The target is a HEPN domain-containing protein from the Patescibacteria group, or possibly one domain of it.

Target sequence: MNKDEAVMVWINGAKRDKKMAEDSFVMKHYDWSLFFWQLVLEKVLKAVLLLREKEIIWTHNLTLLAKRAEITLTEDEMKELNEISTFNIEARYENIKSEFYLKANKKFASSWVIICNKFYKKFIMEIEK

The binder is a nanobody, starting as: QVQLQESGGGLVQAGGSLRLSCAASGNISNILFMGWYRQAPGKEREFVASIDFLGFTVYADSVKGRFTISRDNAKNTVYLQMNSLKPEDTAVYYCAVTVTRSVVNPDATLYWGQGTQVTVSS

A model of the two together, with the target as the first chain:
């Protein structure tokens, strides 16, 4: 698999997770919607790492991935990505899942979805330049 | 393709109960979410209830305490137990199901049923 094909694998995975985030929002599972949004941004950032011939690091830390990809972030953007990184809640940690389930109401999720879309557009532009 | 078969609708007097069922069939790998929406004549489709594969539920405020959603993962079926029915509950009830290939790397499709009529007379 050449580099361009490998980049598209990550991008296609991100697009599938984005549809899942949107469908989760329709079904009112806002915790799952935000979980999938974290995966969207993670996969796009891994695509940027691969495109820029950087080593893929296996983490959910979006700020670390963006810095390794040499993407310029403001201090506010780093704080936002740090918060989004916390949305990756594994189902096997049921007590943590329950806490995030209660926190992720419609208002909370709606505001963060806007911010996630902003980062999606920002990171996709790094692939297209 | 996934097909959804809704059943259990009908006419009931206020205060009565109905149990809706929706069975999913076809090319089903994993069902992440199952739920119900409803639409009264001249109104927008509104959310009623949904349940994820772990059993976490979400209810519209208007039905909390009266409606109970449940699922049988072995039968790929979601149920809506509707108690203490009111004339305001009169609507076409639509089953909605999100199917994915994998929980780890999801590739989701949201499917809608054709609807079942619920009529609550005063």
């Amino acid at each position: 698999m050449n580099k361009d094909e490998a980049v598209m694998v990550w991008i296609n995975g991100a697009k599938r997770d984005k549809k899942m985030a949107e469908d989760s929002f329709v079904m009112k599972h806002y915790d799952w919607s935000l979980f999938f949004w974290q995966l969207v941004l993670e996969k796009v950032l891994k695509a940027v790492l691969l495109l820029r011939e950087k080593e893929i690091i296996w983490t959910h830390n979006l700020t670390l991935l963006a810095k390794r990809a040499e993407i310029t972030l403001t201090e506010d953007e780093m704080k936002e990505l740090n918060e989004i990184s916390t949305f990756n809640i594994e189902a096997r940690y049921e007590n943590i899942k329950s806490e995030f389930y209660l926190k992720a109401n419609k208002k909370f999720a709606s505001s963060w979805v806007i911010i996630c879309n902003k980062f999606y557009k920002k990171f996709i532009m790094e692939i297209e330049k | 393709q996934v097909q959804l078969q809704e059943s259990g609708g009908g006419l009931v007097q206020a205060g009565g109960s109905l149990r809706l069922s929706c069975a999913a069939s076809g090319n089903i790998s994993n069902i992440l979410f199952m739920g119900w929406y409803r639409q009264a004549p001249g109104k927008e489709r509104e959310f009623v209830a949904s349940i994820d594969f772990l059993g976490f539920t979400v209810y519209a405020d208007s039905v909390k305490g009266r409606f109970t959603i449940s699922r049988d993962n072995a039968k790929n079926t979601v149920y809506l137990q509707m108690n203490s029915l009111k004339p305001e509950d009169t609507a076409v009830y639509y089953c909605a199901v999100t199917v994915t290939r994998s929980v780890v790397n999801p590739d989701a499709t949201l499917y809608w049923g054709q609807g079942t009529q619920v009529t609550v007379s005063s």

The site is mostly helical. The target offers nonpolar M20, V26 and M27 and aromatic W32, F36 and Y101, alongside polar residues including R16, D23, K28, H29 and K97. Numbering is sequential along each chain, without an antibody scheme. Every structure here, and every gain, loss or tie, is a computational estimate rather than a measurement.

## Variant 1: T98V and T100P

Both threonines sit in the binder's CDR3 and rest against target M20. Mutated together, they give a far better predicted binder, which becomes the running best.

V98 reaches target M20, D23 and M27, while P100 only grazes M20. Valine may suit the methionines better than a hydroxyl-bearing side chain, and proline may stiffen the loop, but their contributions cannot be separated.

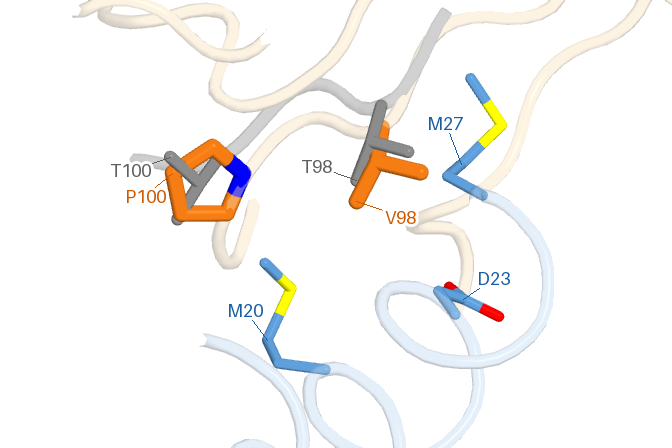
T98V and T100P beside target M20, D23 and M27, with old side chains gray, new ones orange and target residues blue. These views use one predicted model apiece and draw its polar contacts as dashes; the text goes by what most predictions agree on, which may be fewer bonds.

## Variant 2: P106E

P106, in CDR3, has no consistent target contact in the running best. With glutamate here, computed binding drops sharply.

The variant cannot be placed confidently on the target. Contacts do not explain this; proline may support the loop's shape.

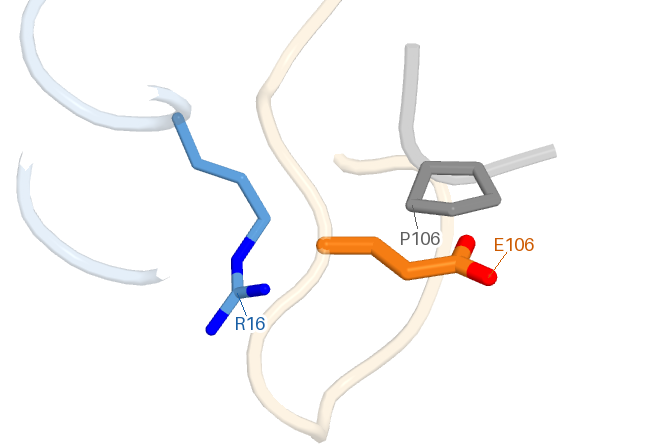
P106E near target R16, laid onto the earlier design's pose.

## Variant 3: R101F

The binder's R101, in CDR3, lies against target R16, bringing two positive charges together. The mutant ranks better and is carried forward.

F101 contacts target R16, K19 and M20, and binder D52 gains a salt bridge to target K97. Removing charge repulsion may help, although this comparison cannot distinguish that from the other contact changes.

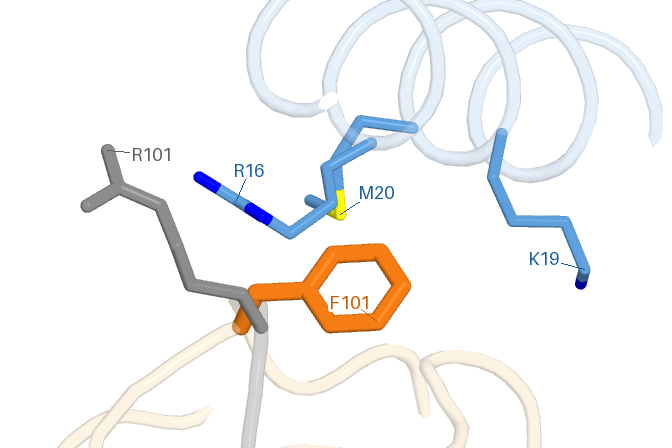
R101F with target R16, K19 and M20.

## Variant 4: V98F

V98 nestles against target M20, D23 and M27. Phenylalanine is predicted to bind worse, so valine stays.

F98 keeps M20 and D23 but loses M27, and neighboring contacts rearrange. The ring is probably too bulky to fit as valine does.

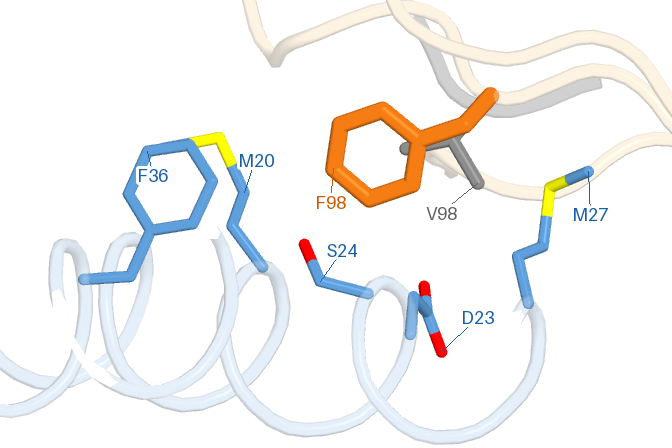
V98F among target M20, D23, S24, M27 and F36.

## Variant 5: F33W and L110A

F33, in CDR1, touches target S24, M27, H29 and W32. L110, in CDR3, leans on target D23 and hydrogen-bonds to it through its backbone. The double mutant ranks far worse and is dropped.

No reliable binding pose emerges. Tryptophan could crowd the interface, alanine could remove useful packing, or both.

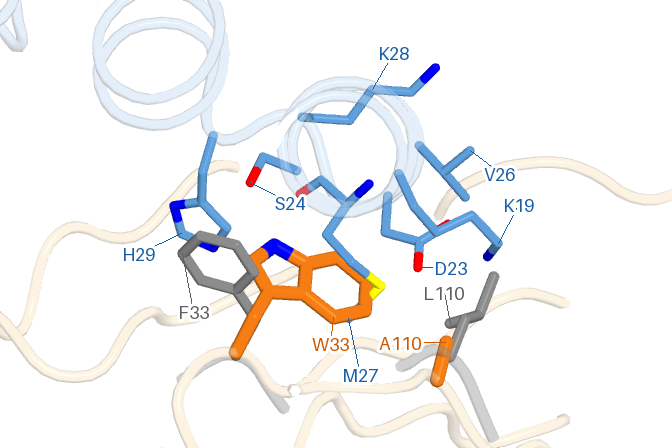
F33W and L110A laid onto the earlier design's pose, near target D23, S24, M27 and H29.

## Variant 6: V58T

V58, in CDR2, rests on target K28. Threonine leaves computed binding essentially unchanged, and valine is retained.

T58 keeps that contact and hydrogen-bonds to the K28 backbone, while binder D52 loses its salt bridge. An added hydrogen bond need not bring a net gain.

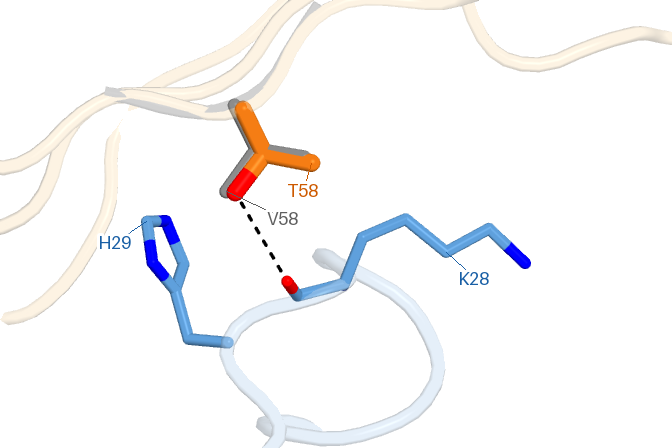
V58T beside target K28 and H29.

## Variant 7: F33Y

This mutation adds a hydroxyl to the ring that meets target S24, M27, H29 and W32. The result is a much poorer predicted binder and is set aside.

The pose shifts, leaving Y33 against target W32 and F36. Binder Y37, S50 and F56 lose packing against target V26, H29 and K97, respectively. There is probably no room for the hydroxyl in the original arrangement.

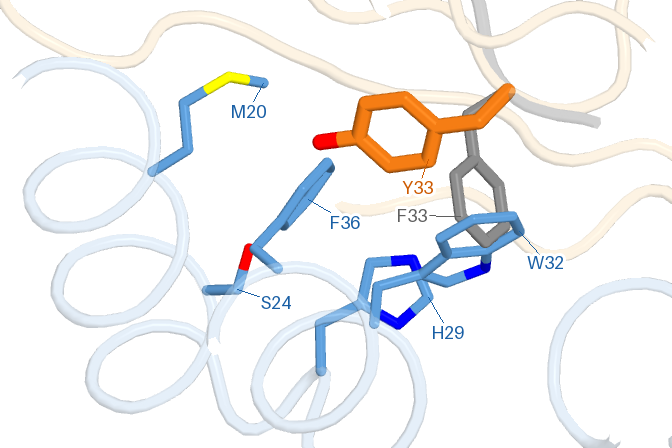
F33Y with target M20, S24, H29, W32 and F36, the old binder laid onto the new pose.

## Variant 8: F53L

F53, in CDR2, lies against target W32. The leucine variant ranks about the same, so the running best stands.

L53 makes no lasting contact, but binder L32 picks up target W32 and binder L54 meets target K97. These neighbors may compensate for the ring.

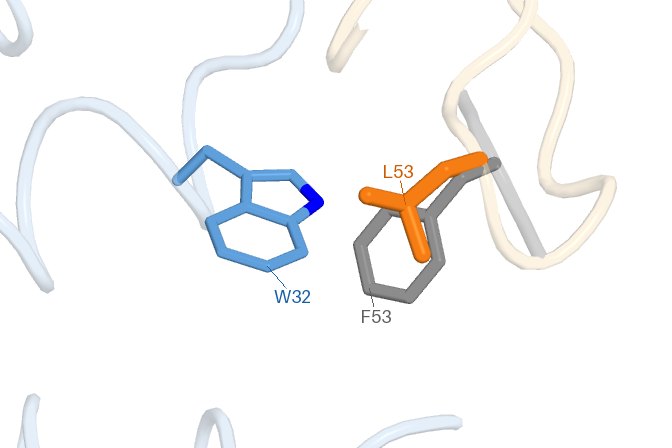
F53L next to target W32.

## Variant 9: I51H

I51, in CDR2, only brushes target H29. Computed binding holds steady with histidine, which is not adopted.

H51 is just as marginal a contact, suggesting that this side chain contributes little to the interface.

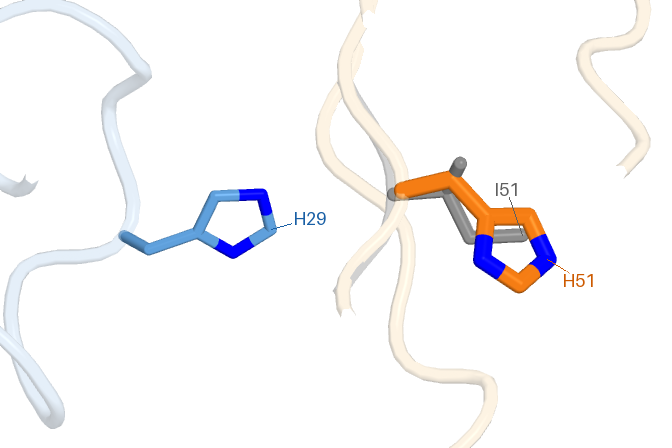
I51H near target H29.

## Variant 10: F33V

Valine replaces the binder ring that spans target S24, M27, H29 and W32. Computed binding goes up, making this the running best.

V33 touches only M27 and H29. However, binder L32 and D52 now pack against target W32, and framework Y37 against target M27. Together with tyrosine's result, this suggests a cramped position where a smaller side chain lets its neighbors settle in.

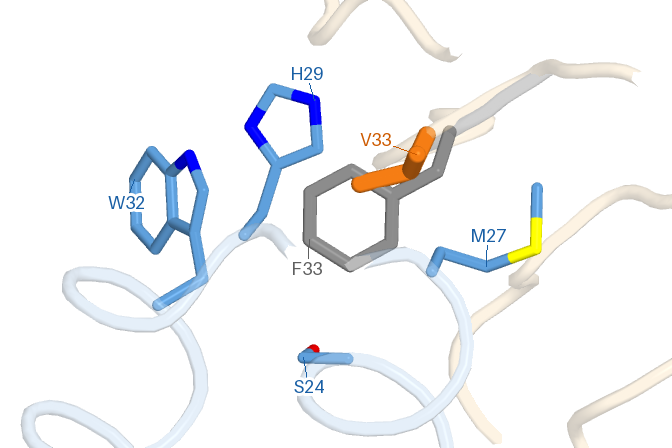
F33V with target S24, M27, H29 and W32.

## Variant 11: L32M

The binder's L32, in CDR1, contacts target M20, W32 and F36. Methionine is predicted to bind about equally well, and leucine stays.

M32 reaches the same residues. This greasy patch apparently accepts either aliphatic side chain.

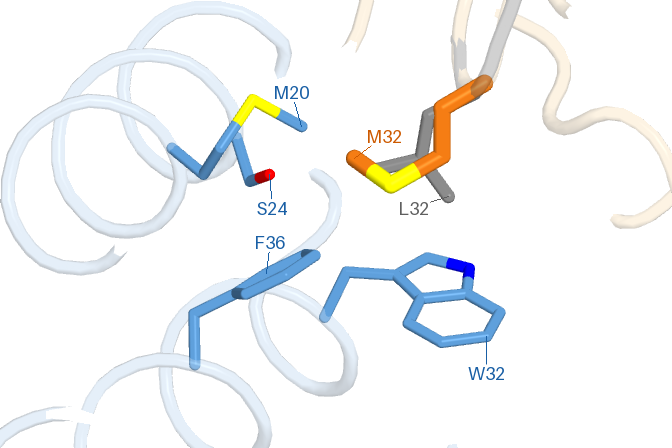
L32M beside target M20, S24, W32 and F36.

## Variant 12: L32Y and D52Y

Binder L32 covers target M20, W32 and F36. D52, in CDR2, packs against target H29 and W32, hydrogen-bonds to W32 and forms a salt bridge with K97, despite lying near negatively charged D31. With both mutated, computed binding falls steeply, and the pair is discarded.

The model finds no convincing pose. Crowding and lost polar bonds are both plausible, but neither mutation can be singled out.

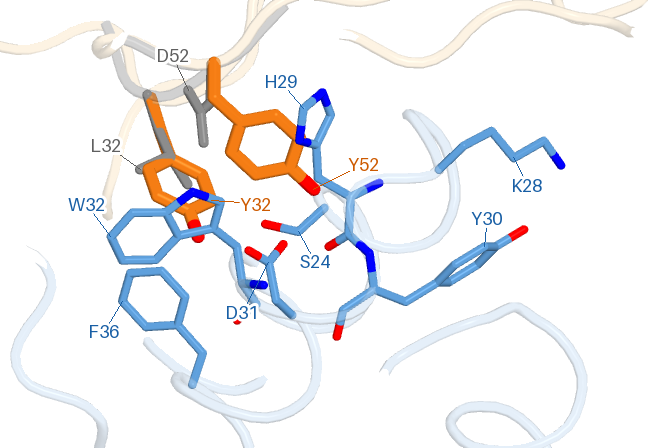
L32Y and D52Y laid onto the earlier design's pose, near target H29, D31, W32 and F36.

## Variant 13: V98E

V98 sits against target M20, D23 and M27. Glutamate ranks far worse, leaving the running best in place.

The binding pose becomes uncertain. A carboxylate here would likely be partly buried by methionines and repelled by D23, an environment better suited to a compact nonpolar residue.

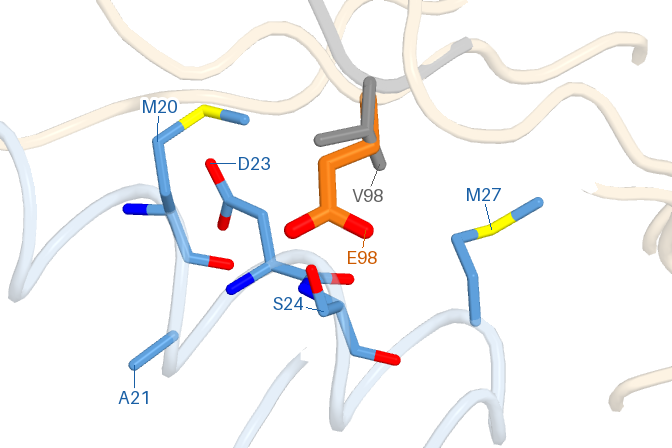
V98E laid onto the earlier design's pose, among target M20, A21, D23, S24 and M27.

## Variant 14: F56D

F56, in CDR2, lies across target K97, S98 and Y101. Aspartate makes no appreciable difference to predicted binding and is not kept.

D56 still touches Y101 and forms a salt bridge with K97, but sits near target D31. The new attraction may offset that repulsion and the lost packing.

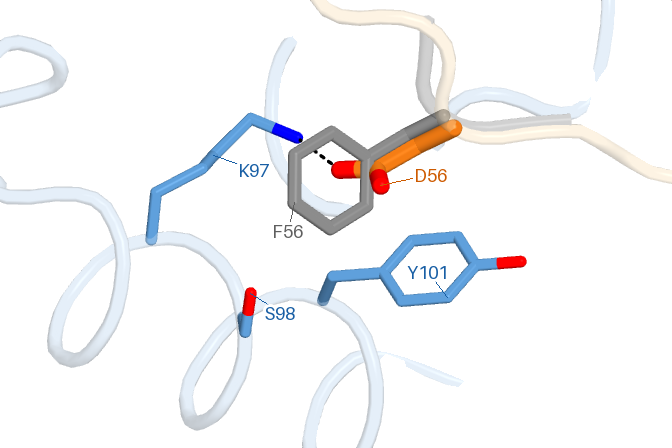
F56D with target K97, S98 and Y101.

## Variant 15: D52S

This time D52 changes alone, in the midst of its contacts with target H29, W32 and K97. Serine is predicted to bind far worse, so aspartate remains.

S52 scarcely reaches H29 or W32, and the hydrogen bond and salt bridge disappear. Because variant 6 lost the salt bridge without a net cost, aspartate's value probably extends to its packing and hydrogen bond.

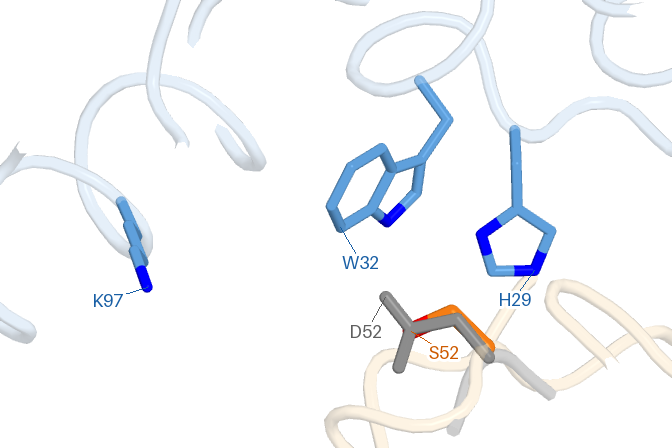
D52S beside target H29, W32 and K97.

## Variant 16: F101R

Binder F101 now touches target R16 and K19, and this mutation restores the original arginine. The variant ranks level with the running best, which keeps phenylalanine.

R101 makes no persistent target contact, so it may now avoid the repulsion from R16. Phenylalanine's advantage in variant 3 seems to depend on context, since binder position 33 has changed in between.

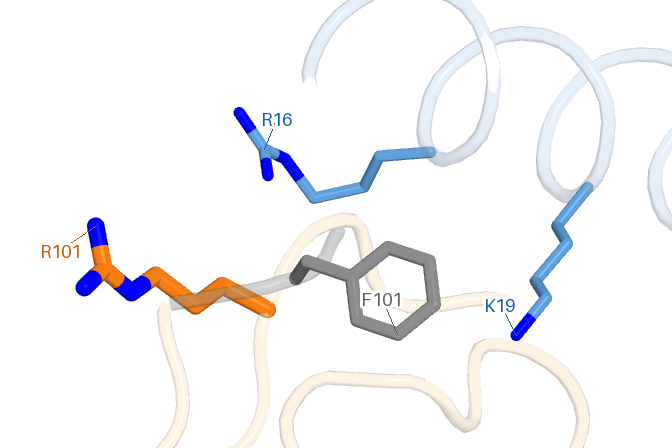
F101R near target R16 and K19.

## Variant 17: L54F

L54, in CDR2, rests against target K97. With phenylalanine, computed binding barely moves, and leucine is retained.

F54 instead meets target W32 and A91, while binder F53 loses W32. One contact seems simply to replace another.

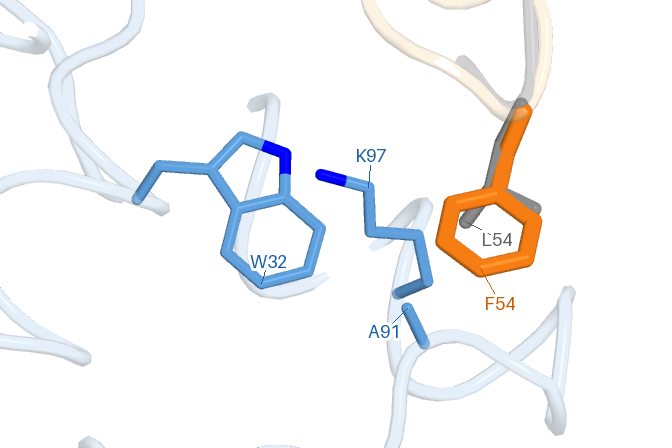
L54F with target W32, A91 and K97.

## What the predictions favor

The overall best is variant 10, carrying F33V, T98V, T100P and R101F. It ranks far better than the start and has a confidently predicted interface.

Final sequence: QVQLQESGGGLVQAGGSLRLSCAASGNISNILVMGWYRQAPGKEREFVASIDFLGFTVYADSVKGRFTISRDNAKNTVYLQMNSLKPEDTAVYYCAVVVPFSVVNPDATLYWGQGTQVTVSS

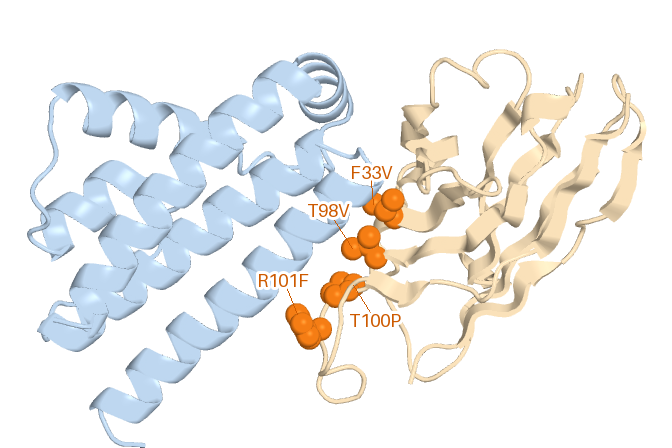
The final complex, with the target pale blue, the binder pale orange and side chains that differ from the start as orange spheres.

The predictions favor compact nonpolar side chains against target M20, M27 and H29, supplied by binder V33 and V98. Beside them, leucine or methionine at binder position 32 covers target M20, W32 and F36. Aspartate at binder position 52 links target H29, W32 and K97, while binder Y37 and S50 hydrogen-bond to the backbone of target V26 and M27.

In CDR3, the predictions support keeping P106, and P100 as part of its pairing with V98. Phenylalanine at 101 helps in one background and is neutral in another. Binder positions 51, 53, 54, 56 and 58 tolerate the substitutions tried, without gain. The changes to avoid are aromatic bulk at binder positions 33 and 98, glutamate at 98 or 106, and trimming D52 to serine.